# Tuning a minibinder against a bacterial secreted protein

The starting design is a 69-residue minibinder that lays its second helix across the β-strands of a bacterial secreted protein, with loops adding contacts around it.

Target sequence: MQNITKIVIKLALLPLTLSFGISAQASQVPSQWYFGKWDCSIDRRPAKMQWLVVDDPQTSCSGGVCSSSSGVKVVGRFSDNGSAWVPLSKNYLRGNDFGIRYQGAEPDNWFLRYNPSTKVASGWTTWRNNKYPLQCTWRSR

Starting binder sequence: NPFGAPAKELTPAETQALIDRAAREMLKDPDREFTPADVEVWLWENGAAGDDLNDEVDEVLRLIEEARQ

This is the structural model for those sequences.
Amino acid sequence: MQNITKIVIKLALLPLTLSFGISAQASQVPSQWYFGKWDCSIDRRPAKMQWLVVDDPQTSCSGGVCSSSSGVKVVGRFSDNGSAWVPLSKNYLRGNDFGIRYQGAEPDNWFLRYNPSTKVASGWTTWRNNKYPLQCTWRSR
Amino acid sequence: NPFGAPAKELTPAETQALIDRAAREMLKDPDREFTPADVEVWLWENGAAGDDLNDEVDEVLRLIEEARQ
């Protein structure tokens, strides 16, 4: 008469999981002072300026094999006194000096200089060879 | 006038149609995650007016999540 009770205790050694980042990765585009939403005054009229970071995944194919990578881009837009949004693009960024391409019906080059102490950017728009004052105050991302 | 034309305001029905279209188009990429900014830029590029699209963006994201359940 054999009364063998085999208790099989499997000791599972759980591997130490690496604590490195399941959190989402930060944007591939560096954070810049002009990112976000701004309230502006253009030639004494109220206006809005926005620079939004959006996904821009890239796909490339060679020899029937495709790959894709994550990516981001920055989309700029401007609304003068409640007008329809007009695209903006960056001409240059040199520290606090920001050259902007206004891509409206009559495209032109604008300028803003940022003051980080006040969160105010000040400069000018142009139209038909005249400069008009532009001042923007940062509101939010 | 050096300054842009007035923004065209959408009716509530036109707004809802735009929201529904955004969700349909974005669902064509079934594995892609969309941020609020991705949706806001899509809506603006497709005719949404206004400076604050938060409710519209939230509804598009809700529709996408619902369809993926």

From that helix, binder Val41 rests on target Leu52, Val54 and Val75, while binder Trp44 lies against target Val75, Arg77 and Trp85. Salt bridges link binder Glu40 to target Lys37 and Arg77, and binder Asp51 to target Lys48. All structures and binding outcomes here are computed predictions, with no experimental measurements behind them.

## Candidate 1

Q: What do p.Phe3Tyr and p.Glu40Ala do to the starting binder?

A: The candidate is predicted to bind more weakly, so the starting design stays. Tyrosine adds a hydroxyl to a ring that sits against target Ile42, Arg45 and Asp80, and alanine removes the charge that pairs with target Lys37 and Arg77. Either could be costly, but the candidate cannot be placed reliably.

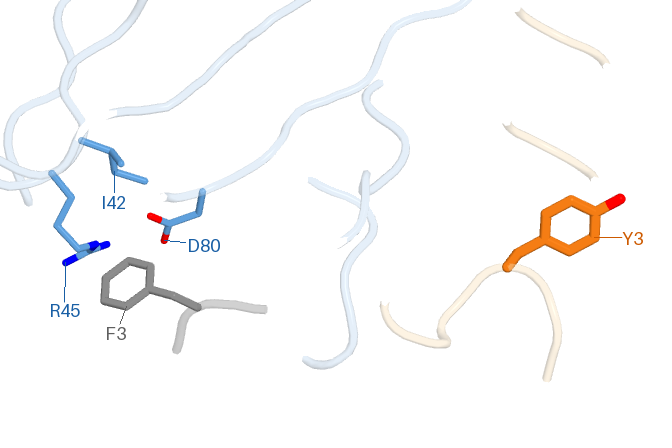
p.Phe3Tyr is overlaid on the earlier pose near target Ile42, Arg45 and Asp80, with the old side chain gray, the new one orange and target residues blue. In every panel, a dashed line is a polar contact in that particular model; a bond that most other predictions lack is treated as absent in the text.

## Candidate 2

Q: How does p.Asp51Glu, in the loop after helix 2, fare?

A: It is predicted to bind far more tightly and becomes the best design so far. Glutamate keeps the salt bridge to target Lys48 and adds a backbone hydrogen bond with target Gln50, despite nearing the target's negative Asp39. Binder Ala37 and Glu40 now meet target Leu52, although Glu40 loses both salt bridges. The extra methylene may let the loop keep its charge pairing while the helix settles better.

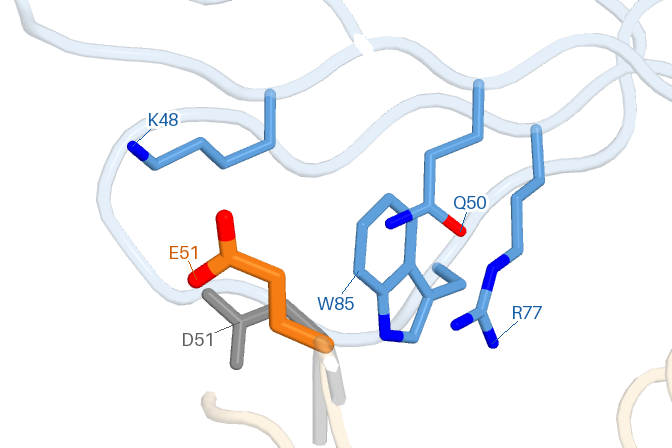
p.Asp51Glu is shown with target Lys48, Gln50, Arg77 and Trp85.

## Candidate 3

Q: What follows from p.Arg32Asn with p.Val41Ile?

A: Affinity is expected to fall sharply, and neither is kept. Binder Arg32 reaches target Pro57 and the Asp55 backbone, which asparagine may be too short to do. Isoleucine might crowd the patch formed by target Leu52, Val54 and Val75. Without a dependable model of the complex, both explanations are tentative.

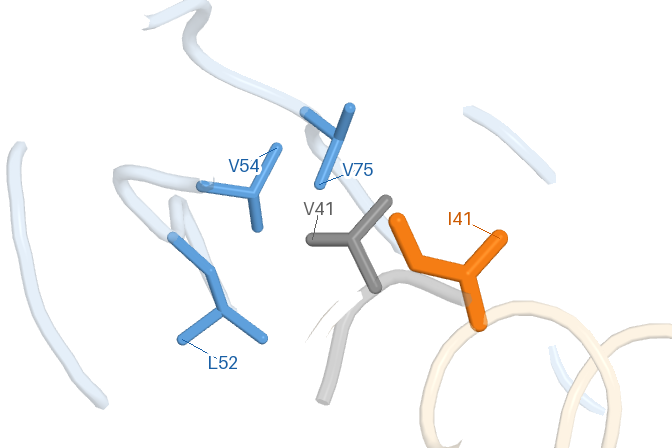
p.Val41Ile is shown beside target Leu52, Val54 and Val75.

## Candidate 4

Q: What is the effect of p.Gly4Tyr and p.Glu51Asn?

A: Predicted binding is much weaker, so the pair is dropped. Binder Tyr4 leans on target Ser83, replacing a backbone hydrogen bond. The neutral Asn51 gives up the salt bridge to target Lys48 and meets target Ser79, Gly82 and Trp85 as the binder shifts. Losing the charge may unmoor this loop, though the tyrosine could contribute.

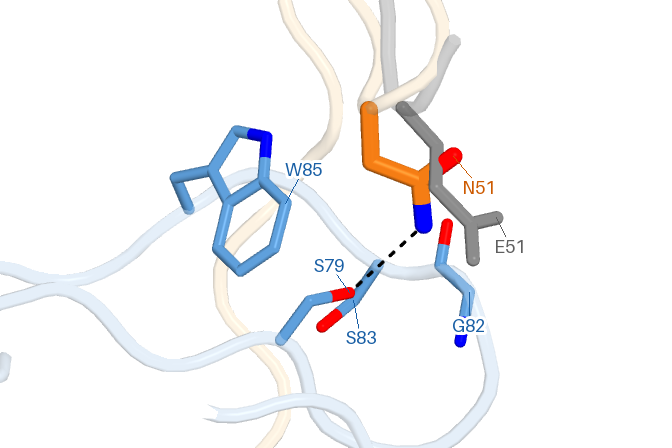
p.Glu51Asn is shown near target Ser79, Gly82, Ser83 and Trp85, with the old binder overlaid on the new pose.

## Candidate 5

Q: How does the binder respond to p.Trp44Ser and p.Leu53Ser?

A: They are expected to reduce affinity greatly and are discarded. In the best design so far, Trp44 spans target Gln50, Leu52, Val75, Gly76 and Arg77, whereas binder Leu53 only grazes that arginine. Removing the broad indole ring is the likelier cause, but the mutations come together and no reliable arrangement emerges.

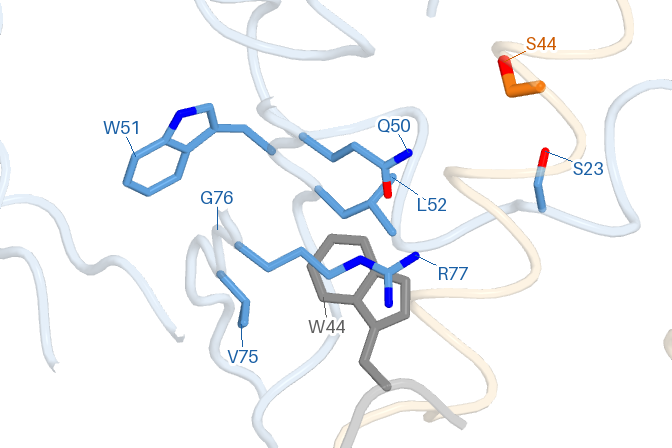
p.Trp44Ser is overlaid on the earlier pose, among target residues including Gln50, Leu52, Val75 and Arg77.

## Candidate 6

Q: What happens with p.Gly50His and p.Asp52Gly?

A: This candidate is predicted to bind far more weakly and is set aside. Binder position 50 trades a backbone hydrogen bond with target Arg77 for a faint touch on target Trp85. Position 52 loses its slight contact with target Lys37, and the binder moves. A bulky ring and a relocated glycine may favor a different loop shape.

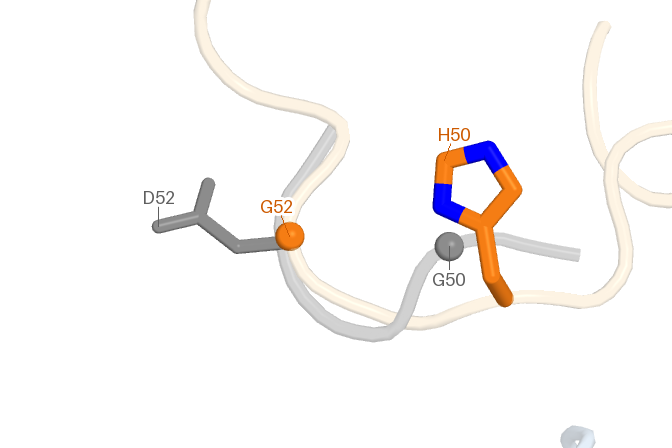
p.Gly50His and p.Asp52Gly are shown with the old binder overlaid on the new pose and no target residue near enough to draw.

## Candidate 7

Q: Where do p.Arg21Lys and p.Gly50Ser lead?

A: They are expected to enhance affinity, and both join the best design so far. Binder position 21, in helix 1, has no lasting target contact before or after. Binder Ser50 keeps glycine's backbone hydrogen bond with target Arg77. The contacts do not explain the gain.

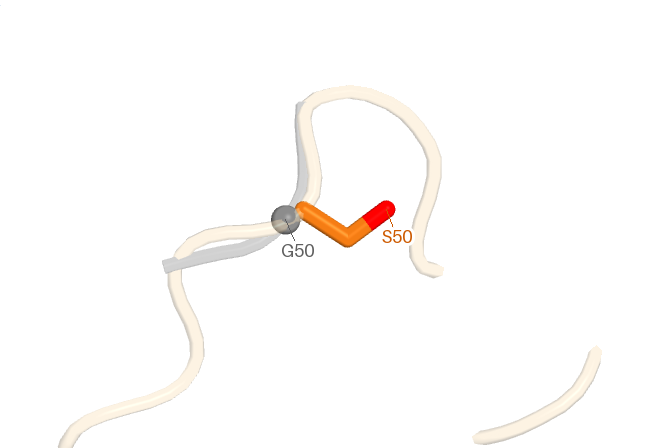
p.Gly50Ser is shown with no target residue near enough to draw.

## Candidate 8

Q: What comes of p.Trp44Phe with p.Glu51Gln?

A: A large loss of affinity is predicted, and neither carries forward. The smaller ring keeps target Val75 and Arg77 but leaves Gln50 and Leu52 as the binder shifts. Glutamine forfeits the salt bridges that binder Glu51 now makes to target Lys48 and Arg139, moving toward target Ser79 and Trp85. Both losses plausibly matter.

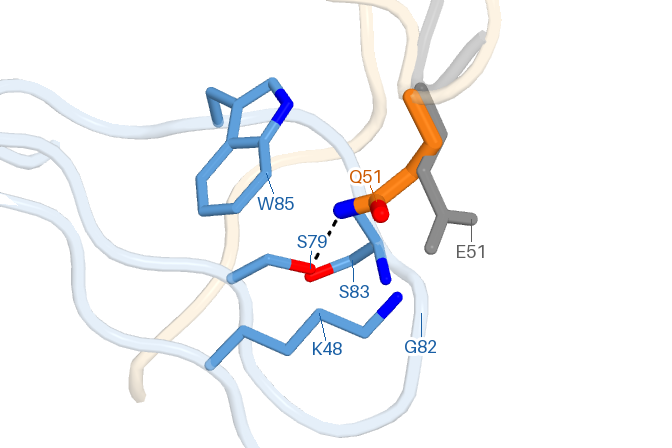
p.Glu51Gln is shown near target Lys48, Ser79, Gly82, Ser83 and Trp85, with the old binder overlaid on the new pose.

## Candidate 9

Q: What does p.Trp44Gln do alone?

A: It is expected to reduce affinity steeply, so tryptophan stays. Glutamine hydrogen-bonds to target Gln50 and touches target Trp85, but no longer covers target Leu52, Val75, Gly76 and Arg77, and the binder is displaced. This single mutation suggests that a hydrogen bond cannot replace broad ring contact here.

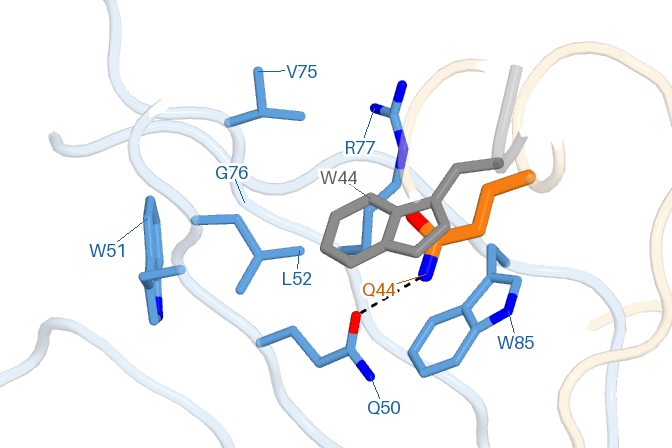
p.Trp44Gln is shown with target residues including Gln50, Leu52, Val75, Arg77 and Trp85.

## Candidate 10

Q: How do p.Pro6Ala and p.Glu51Arg fare?

A: The result is predicted to bind much more weakly and is not retained. Arginine puts a positive charge beside target Lys48, probably turning attraction into repulsion, and the binder repositions. Alanine loses proline's light contacts with target Gly82, Ser83 and Ala84, and may also loosen its loop.

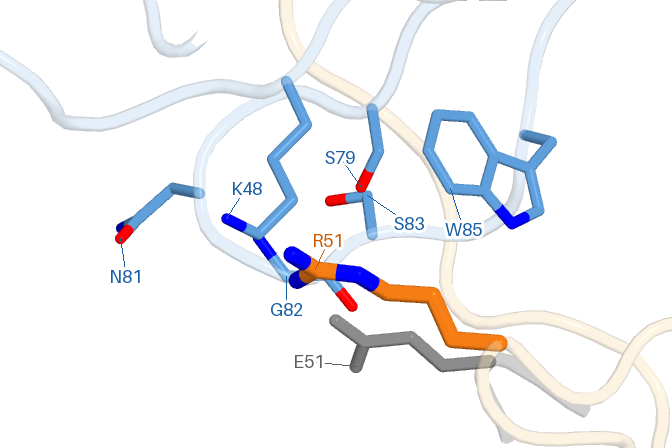
p.Glu51Arg is shown near target residues including Lys48, Ser79, Gly82 and Trp85, with the old binder overlaid on the new pose.

## Candidate 11

Q: What is the outcome of p.Glu33Asn and p.Glu51Trp?

A: Far weaker binding is predicted, and both are left behind. Binder position 33 only brushes target Asp55 either way. The new tryptophan lies against target Lys37, Lys48 and Gln50, but the salt bridges and the backbone hydrogen bond to Gln50 disappear. Added bulk seems a poor substitute for charge among these basic residues.

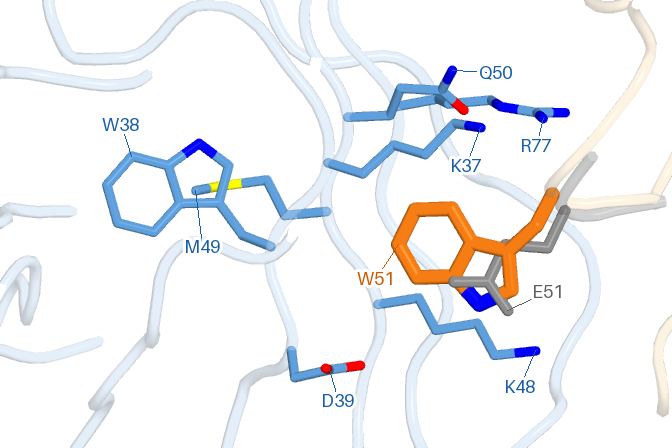
p.Glu51Trp is shown with target residues including Lys37, Asp39, Lys48 and Gln50.

## Candidate 12

Q: What happens with p.Gly4Leu and p.Ala37Asn?

A: The candidate is predicted to bind more tightly and becomes the best design so far. Binder Leu4 rests against target Ser83, which glycine hardly reaches. Binder Asn37 keeps the contact with target Leu52 and adds a hydrogen bond to the target's Val53 backbone. Binder Asn1 also gains a backbone hydrogen bond with target Asp80. Either mutation, or both, could be responsible.

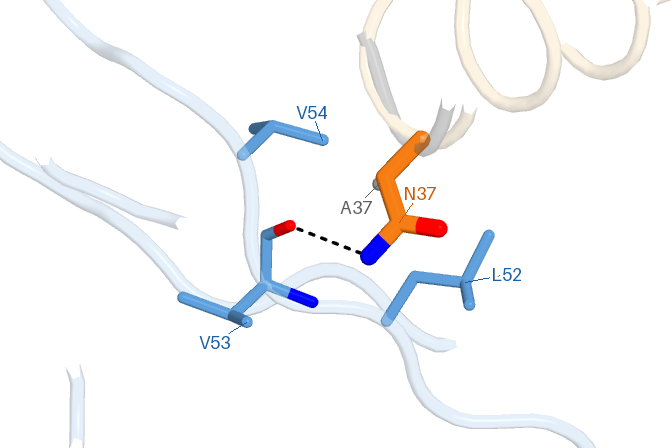
p.Ala37Asn is shown beside target Leu52, Val53 and Val54.

## Candidate 13

Q: What does p.Pro6Ala do when paired with p.Glu51Val?

A: The pair is expected to reduce affinity greatly and is dropped. Binder Ala6 only skims target Ala84. Valine still touches target Lys48, but the salt bridge to target Arg139 and the backbone hydrogen bonds to target Lys37 and Gln50 vanish as the binder shifts. A short, nonpolar side chain appears ill suited to this charged site.

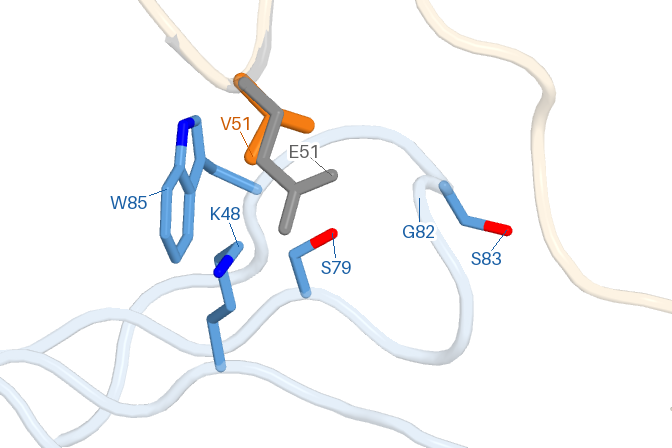
p.Glu51Val is shown near target Lys48, Ser79, Gly82, Ser83 and Trp85, with the old binder overlaid on the new pose.

## Candidate 14

Q: How does the binder respond to p.Asn37Gly and p.Glu51Asp?

A: It is predicted to bind far more weakly, so neither is adopted. Glycine loses contact with target Leu52 and the hydrogen bond to target Val53, and may destabilize helix 2. Aspartate forms salt bridges with target Lys48 and Arg139 but lacks the backbone hydrogen bond to target Lys37. Candidate 2 suggests that its shorter reach shares the blame.

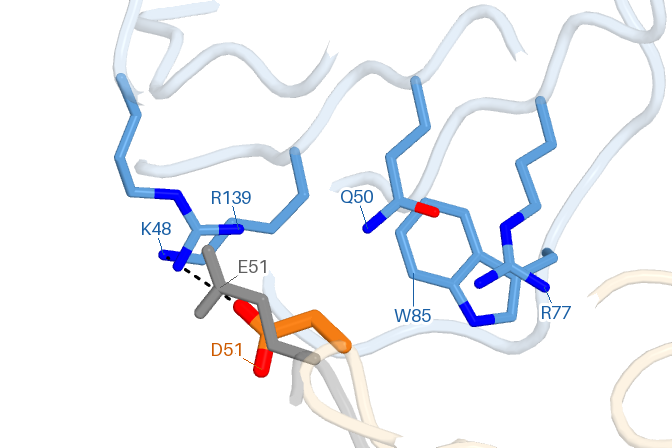
p.Glu51Asp is shown with target Lys48, Gln50, Arg77, Trp85 and Arg139.

## Candidate 15

Q: What follows from p.Asn37Val and p.Glu40Met?

A: Expected affinity drops sharply, leaving the best design so far unchanged. Both original residues touch target Leu52, yet more hydrophobic replacements yield no trustworthy placement. Valine's side chain cannot hydrogen-bond to target Val53, and methionine removes a negative charge from a helix facing several basic residues. Either might contribute.

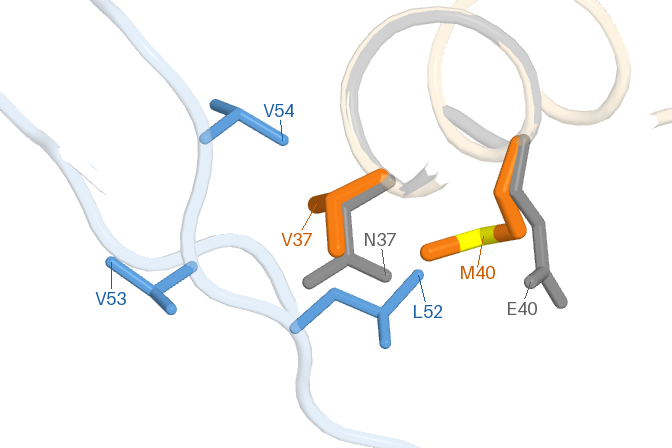
p.Asn37Val and p.Glu40Met are overlaid on the earlier pose beside target Leu52, Val53 and Val54.

## Candidate 16

Q: Where do p.Asn37Met and p.Glu51Gln lead?

A: Much weaker binding is predicted, and both are discarded. The new contacts are uncertain because the binder cannot be positioned reliably. Methionine lacks the amide that bonds to target Val53, and glutamine lacks the charge that pairs with target Arg139, so two polar anchors may go at once.

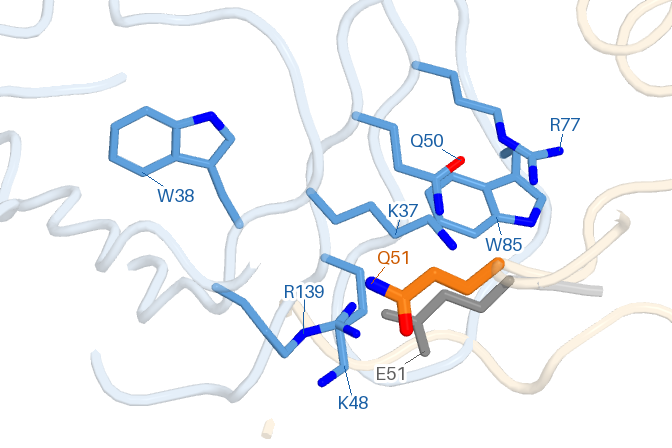
p.Glu51Gln is overlaid on the earlier pose, among target residues including Lys37, Lys48, Gln50 and Arg139.

## Candidate 17

Q: What does p.Glu40His do alone?

A: It is expected to reduce affinity greatly, so glutamate stays. Binder Glu40 simply rests on target Leu52, which does not explain so large an effect, and the candidate has no dependable bound arrangement. The ring may fit poorly, or the negative charge may matter at longer range.

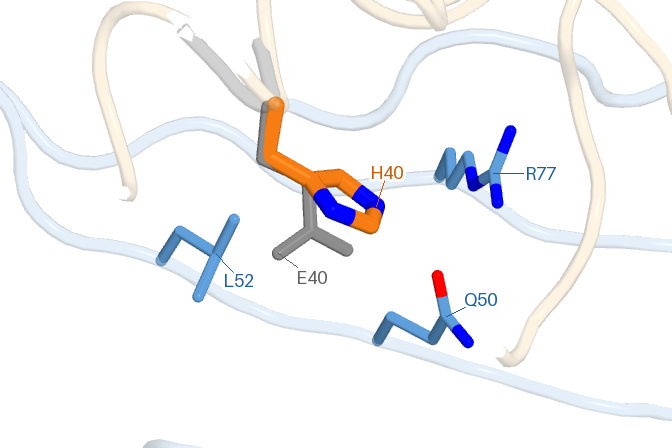
p.Glu40His is overlaid on the earlier pose near target Gln50, Leu52 and Arg77.

## What this target wants from a binder

The best design overall is candidate 12, which carries p.Gly4Leu, p.Arg21Lys, p.Ala37Asn, p.Gly50Ser and p.Asp51Glu. It is predicted to bind far more tightly than the starting design, and its interface is modelled with confidence.

Final binder sequence: NPFLAPAKELTPAETQALIDKAAREMLKDPDREFTPNDVEVWLWENGAASEDLNDEVDEVLRLIEEARQ

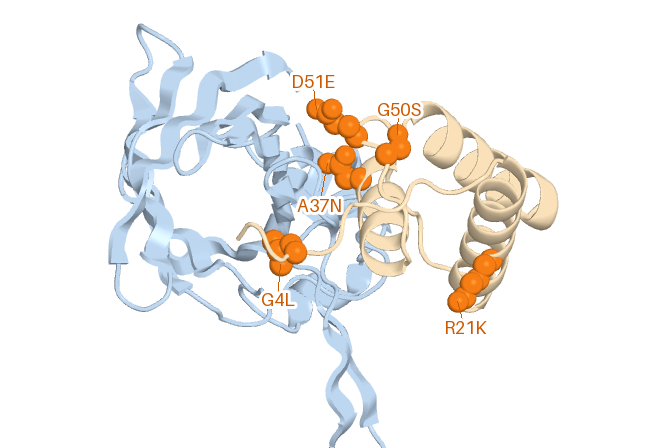
The final complex shows the target in pale blue and the binder in pale orange, with side chains that differ from the start as orange spheres.

On helix 2, the predictions favor a broad aromatic ring and a compact hydrophobic neighbor: Trp44 across target Gln50, Leu52 and Val75 to Arg77, and Val41 on target Leu52, Val54 and Val75. The evidence is firmer for Trp44, since Val41 is never changed alone. Beside them, the predictions favor binder Glu40 and an amide at position 37 that can reach the target's Val53 backbone.

In the following loop, they favor glutamate at binder position 51, whose charge and length appear to suit target Lys48 and Arg139. A small residue at binder position 50 goes with a backbone hydrogen bond to target Arg77. Near the binder's N-terminus, Leu4 meets target Ser83, while the backbones of Ala5 and Ala7 pair with target Ala84 and Gly82. Binder Leu4 and Asn37 arrive together, as do Lys21 and Ser50, so their individual value is unresolved.

The predictions disfavor shrinking binder Trp44, placing histidine at position 40 and shortening Glu51. On the evidence of paired mutations, they also argue against neutral or positive residues at position 51 and against removing the amide at position 37.